The binder, an antibody Fv, covered a mostly helical surface of a bacterial ACB domain-containing protein, along with parts of the neighbouring loops. This surface mixed aromatic and aliphatic side chains with charged and polar ones.

Target sequence: MSDTKKKFEAAAAAVLKAKKDPGSDMKLKLYAHYKQGTEGDVQGDKPGFTDFVNRAKYEAWAKLKGMSADDAQNAYIKLVDRITRE

Starting binder: VH: EVQLVQSGAEVKKPGASVKVSCKASGYTLTDYLIHWVRQAPGQGLEWIGGIVPKNGETKYRQKFQGRVTMTADTSTSTVYMELSSLRSEDTAVYYCARDELYYRRGGVFLVTDVWGQGTLVTVSS VL: DVQVTQSPSSLSASVGDRVTITCRSSQSLKDAYDIILLSWYLHKPGKAPQLLIYEGSKLQSGVPDRFSGSGSGTDFTLTISSLQPEDFATYYCMQSISSSYTFGQGTKVEIK

Computed backbone of the complex, before any changes:
């Protein structure tokens, strides 16, 4: 397991223990970087307008299209570090 | 600390409209979604629809489509639900409720975690 | 429309009793990420509904651990291990897998 992947997995465990609510934008960023770092580019059809949560998830992930798994994992680690320092 | 405070009880005649307000405090309205639920006397809870306050997007249960309008005023941290063409069957307690975006590894989803105190709307001739 | 049906519609119980309420969905409430989108609420007349259980089995912060939820897919159970005086209320399950939420019809728990 690469050093980045080990840190990424540790961050994923640590974020579950965060005490402060990081807000909806941060939660969508966490989701998007996790998906990009583990599954690559966005998959499936864009959800319709009436499914605004799933559309927001899709759009957040789609913004990261082309980002490498390492870059996504490093970004995820940084996001988690920011919300857990508080 | 986190609260949704609704406007007071209303008495309306059939055919009128009612507009119920729901003021958010203790959190940032635009970080969450708001939806509305009602309970008629002797009945269970019935979902009416919801709004994304950040951008004004709405979704209504088909039963209410064309009669309900939800709006948000982010400057006052308040959402509104207006129901028109009132019938006696619309007599109910109306609740606003907050959907929080929950995150766990690999997923995000909504949980309805905070509710307003309710607003009684009585429709009588 | 995703429908959820509760059983029983009402029950009578004494303080200290174990109470079991079921909720059955017309389709799976598990999303593409294996998240179960079923919640349980407690509702007393004149009060706001209160979230008890989310994700089918996760206890909401501040809710006593005598409440538990179980199930997967389409069949769900809310259990109160030892009923307390404050637990006499109507209980609802709610599905949120679709963007049009639906509630079960409710289960009224009354003191015997």

All structures and binding changes came from computer prediction, with nothing measured in the lab. Binder residues are marked HC (heavy chain) or LC (light chain), and numbering is sequential along each chain.

## Variant 1: HC V52 and L101

HC V52->S with HC L101->P was predicted to be damaging relative to the start. HC V52, in CDR-H2, had rested against target F52. HC L101, in CDR-H3, had contacted target S24, K27 and L28 and made a backbone hydrogen bond to K27. The variant could not be placed reliably. Serine offers less nonpolar surface and proline constrains the backbone, so either may have been responsible.

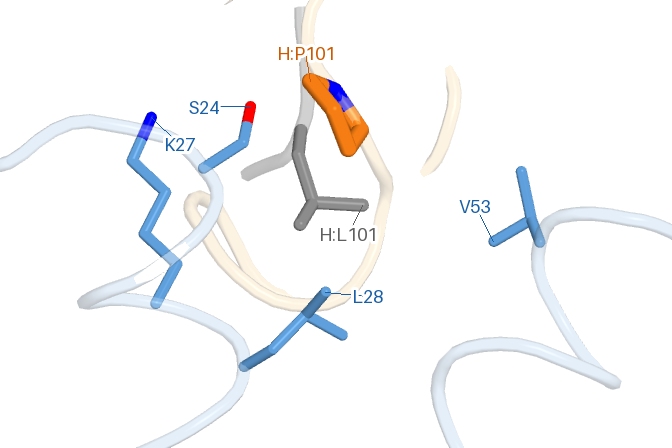
HC L101->P overlaid on the earlier pose, with the old side chain gray, the new one orange, and target S24, K27, L28 and V53 blue. The close-ups each come from a single predicted structure, whose polar contacts are dashed; the text counts only contacts that most of the models share.

## Variant 2: HC G106

HC G106->V lowered predicted affinity. This CDR-H3 glycine had only grazed target Y31, Y34 and K35, and valine left no dependable model of the complex. A branched side chain may have crowded the helix or strained the loop.

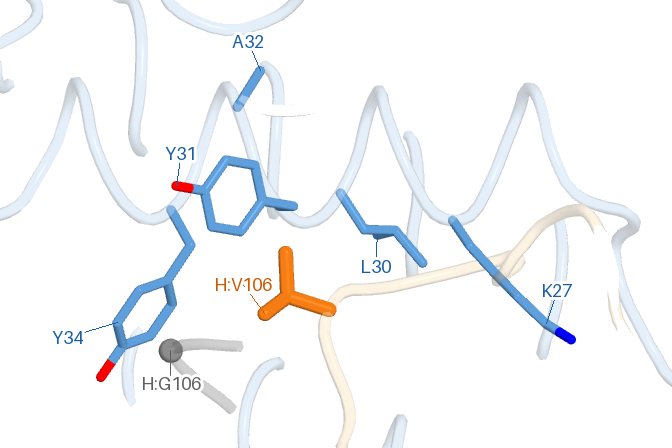
HC G106->V overlaid on the earlier pose, near target K27, Y31 and Y34.

## Variant 3: HC Y32 and E100

Together, HC Y32->R and HC E100->M were expected to hurt. The CDR-H1 tyrosine had hydrogen-bonded to target D21. The CDR-H3 glutamate had formed a salt bridge with target K27 while lying near the similarly charged D21. With the new binding mode uncertain, any benefit from removing that repulsion went unseen.

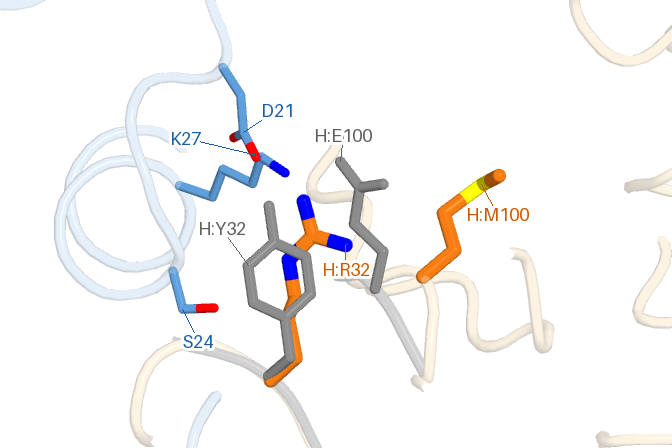
HC Y32->R and HC E100->M overlaid on the earlier pose, with target D21, S24 and K27.

## Variant 4: HC L110

HC L110->V brought a predicted loss. The CDR-H3 leucine had leaned on target V53, and the variant had no trustworthy placement. Valine is shorter and branches closer to the backbone, so it may have fallen short of this hydrophobic partner.

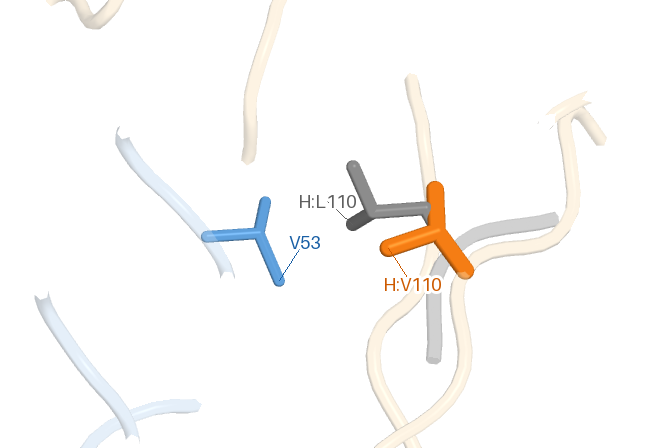
HC L110->V overlaid on the earlier pose, beside target V53.

## Variant 5: HC E57 and L110

HC E57->K plus HC L110->G was predicted to diminish binding, leaving the start as the current lead. HC E57, in CDR-H2, had formed a salt bridge with target R55, which lysine could repel, while glycine removed the side chain that met target V53. No reliable complex emerged, and the two effects could not be separated.

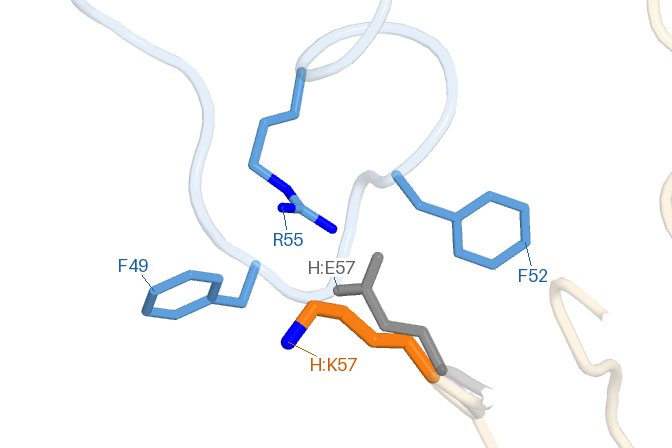
HC E57->K overlaid on the earlier pose, with target F49, F52 and R55.

## Variant 6: HC D31 and LC K58

HC D31->E with LC K58->N was predicted to be advantageous, and both mutations entered the current lead. In CDR-H1, the longer glutamate kept aspartate's charge and its backbone hydrogen bond to target S24. LC position 58, in CDR-L2, had no consistent target contact before or after. These contacts did not explain the gain.

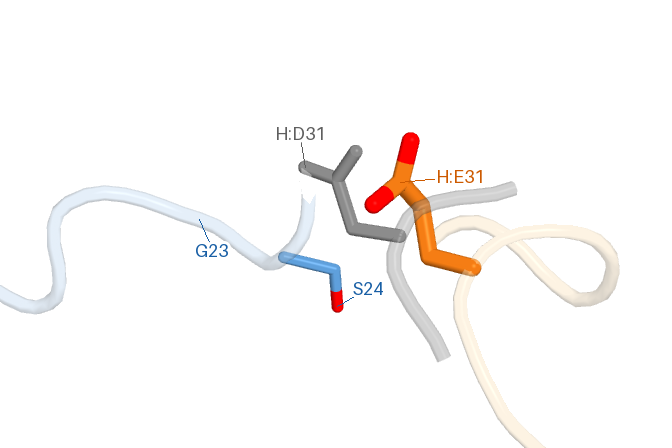
HC D31->E beside target G23 and S24.

## Variant 7: HC E57 and G107

HC E57->L and HC G107->I were predicted to be tolerated, without improving on the current lead, and were not kept. HC E57 had by now settled against target F49, whereas leucine met target F52. In CDR-H3, isoleucine merely brushed target Y31, as glycine had. Elsewhere, HC Y32 gained contact with target V53 and LC Y33 with target N54, while HC L33 lost target F52. These exchanges may have cancelled out.

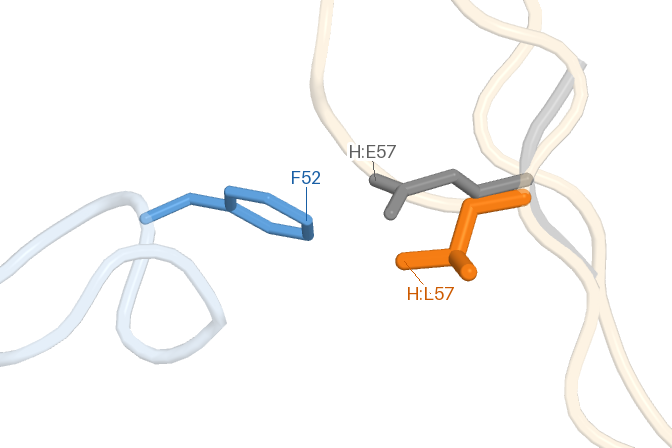
HC E57->L near target F52, with the old binder overlaid on the new pose.

## Variant 8: HC R105

HC R105->N left predicted affinity about the same and was not carried forward. The CDR-H3 arginine had lain against target A12 and Y34, while the shorter asparagine scarcely reached A12. That packing apparently contributed little in this design.

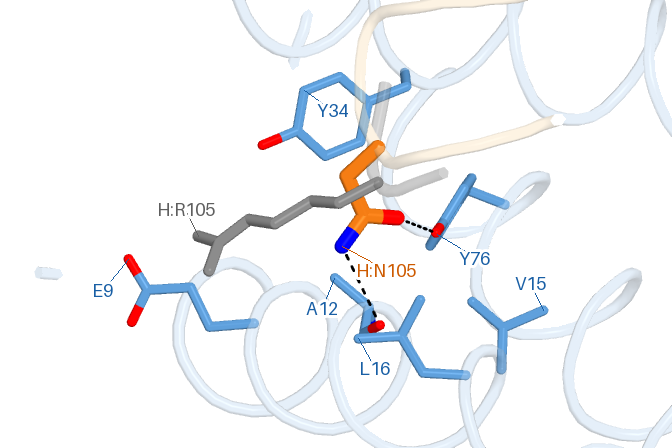
HC R105->N with target E9, A12, Y34 and their neighbours.

## Variant 9: HC L101 and L110

HC L101->I with HC L110->I caused a large predicted loss. The leucines had covered target S24, K27, L28 and V53, and the variant could not be positioned with confidence. Isoleucine matches leucine in size but branches at the beta carbon, suggesting that shape mattered at one or both sites.

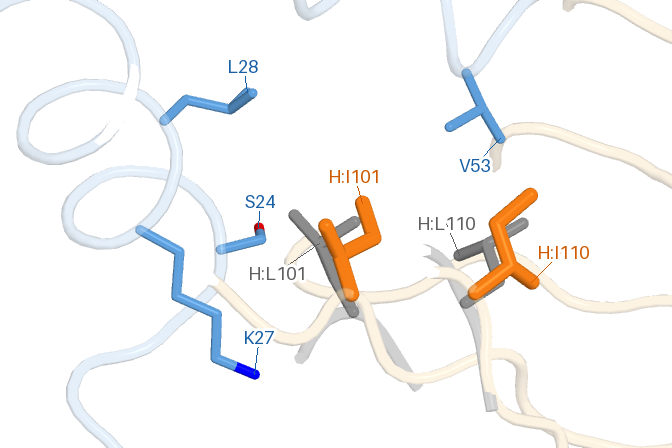
HC L101->I and HC L110->I with target S24, K27, L28 and V53.

## Variant 10: HC L101 and G106

HC L101->Y and HC G106->P were predicted to be severely damaging as a pair. The leucine had fitted against target S24, K27 and L28, and the glycine had skimmed target Y31, Y34 and K35. No credible binding mode remained. The ring may have been too bulky, or proline may have distorted CDR-H3.

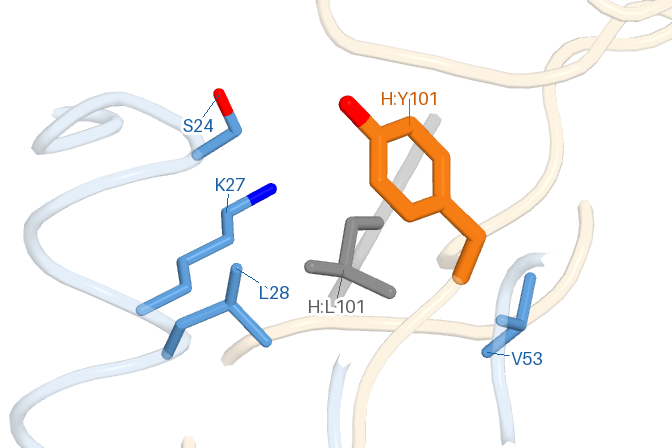
HC L101->Y with target S24, K27, L28 and V53.

## Variant 11: LC Y33

LC Y33->E gave a large predicted gain and became part of the current lead. The CDR-L1 tyrosine had simply rested on target K35. Glutamate kept that contact, formed salt bridges with target K35 and K57, and both touched and hydrogen-bonded to target Y31. HC K59 also gained contacts with target T50 and F52. This mutation came alone, and its likeliest benefit was placing a negative charge within reach of two lysines and a hydroxyl donor.

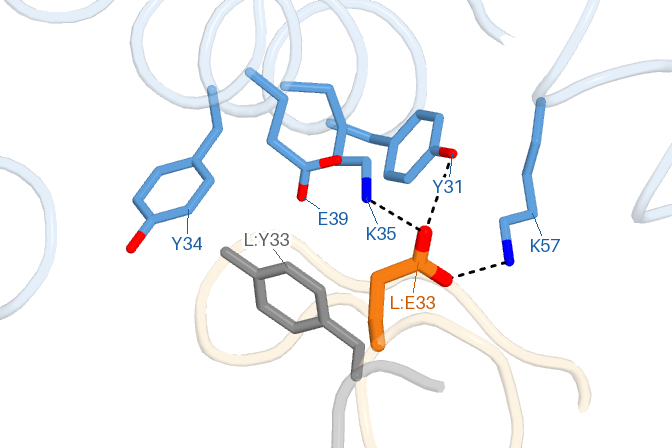
LC Y33->E with target Y31, Y34, K35, E39 and K57.

## Variant 12: LC D31 and E33

With LC D31->N and LC E33->F, predicted affinity was much lower. LC D31, also in CDR-L1, had formed a salt bridge with target K57, while LC E33 had engaged target Y31, K35 and K57. Neither neutral replacement could form a salt bridge, which probably explained why the complex became uncertain.

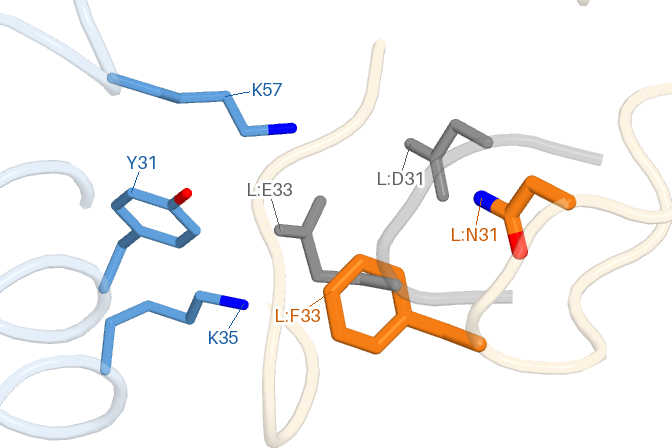
LC D31->N and LC E33->F with target Y31, K35 and K57.

## Variant 13: HC Y32 and F109

HC Y32->W with HC F109->Y was predicted to boost binding, and this variant became the current lead. HC Y32 had been only lightly touching target D21 and S24. Tryptophan, with its broader ring system, hydrogen-bonded to target S24 and lay against S24, V53 and A56. HC position 109, in CDR-H3, made no lasting target contact either way, so tryptophan was the likelier contributor, though it was not tested alone.

The gain came even though HC E31 now sat near the like-charged target D25. HC K59 also lost its contacts with target T50 and F52, and LC E33 lost its packing against target K35 while keeping the salt bridge.

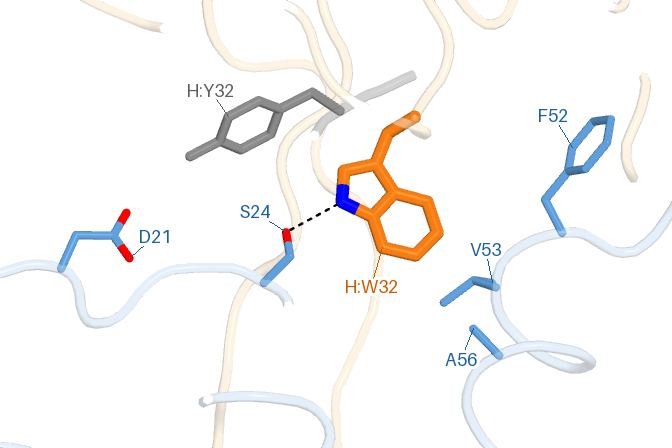
HC Y32->W with target D21, S24, F52, V53 and A56.

## Variant 14: LC D31

LC D31->P was expected to hurt badly. The salt bridge to target K57 disappeared, and proline found no stable contact in its place. HC W32 also lost target V53, HC E57 lost target F52, and HC R105 lost a salt bridge to target E9, although HC Y103 gained target Y31. Both the missing charge and a stiffer CDR-L1 may have contributed.

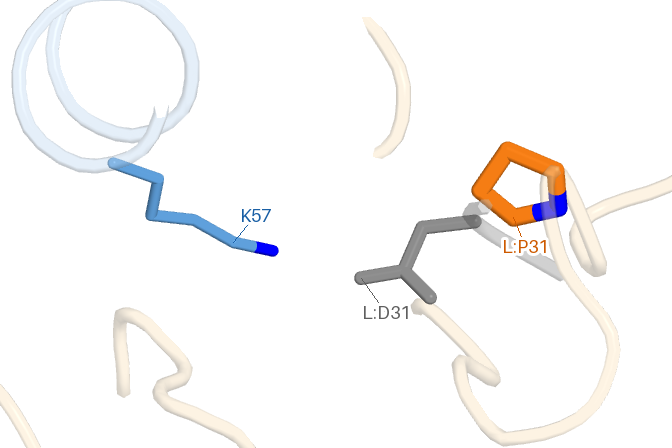
LC D31->P beside target K57.

## Variant 15: HC G106 and V108

HC G106->A with HC V108->I produced a predicted loss. Both CDR-H3 residues made more contact: alanine pressed against target Y34, and isoleucine added target L28 to valine's partners K27, Y31 and K57. HC Y103 gained packing with target Y31, and LC E33 with target K35. However, HC Y103 lost target L16, and the salt bridges from HC R105 to target E9 and LC D31 to target K57 broke. The added bulk may have shifted the loops at the expense of charge pairing.

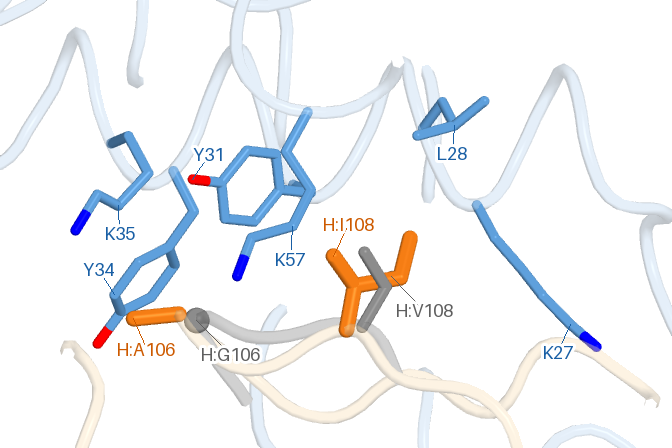
HC G106->A and HC V108->I with target K27, L28, Y31, Y34, K35 and K57.

## The resulting design

Variant 13 was the best overall, with far higher predicted affinity than the start and a confidently modelled interface. It carried HC D31->E, HC Y32->W, HC F109->Y, LC Y33->E and LC K58->N.

Final binder: VH: EVQLVQSGAEVKKPGASVKVSCKASGYTLTEWLIHWVRQAPGQGLEWIGGIVPKNGETKYRQKFQGRVTMTADTSTSTVYMELSSLRSEDTAVYYCARDELYYRRGGVYLVTDVWGQGTLVTVSS VL: DVQVTQSPSSLSASVGDRVTITCRSSQSLKDAEDIILLSWYLHKPGKAPQLLIYEGSNLQSGVPDRFSGSGSGTDFTLTISSLQPEDFATYYCMQSISSSYTFGQGTKVEIK

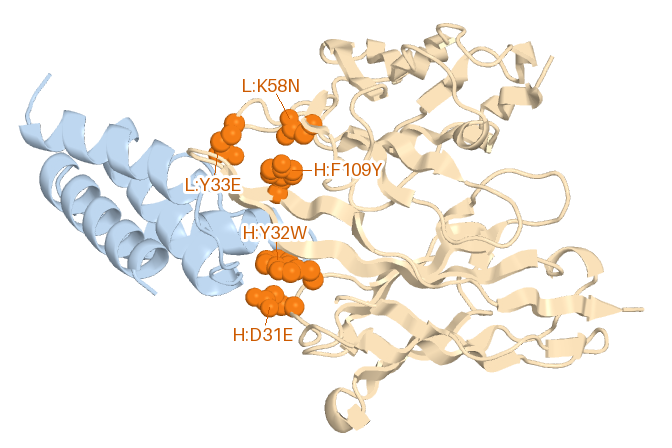
The final complex, with the target pale blue, the binder pale orange, and side chains that differ from the start as orange spheres.

The predictions most clearly favored acidic side chains at LC 31 and 33, facing target K35 and K57. They also favored tryptophan at HC 32, against target S24, V53 and A56, at least alongside HC Y109. CDR-H3 supplied much of the packing, with leucines preferred at HC 101 and 110 and glycine at HC 106. HC V108 and the never-mutated HC Y103, which hydrogen-bonded to target Y76, extended that surface, while HC L33 and V52 covered target F52.

HC 57, 105 and 107 each tolerated a substitution in an earlier lead. The predictions argued against neutralizing the CDR-L1 acids, reshaping the CDR-H3 leucines, putting proline into these loops, or adding bulk at HC 106.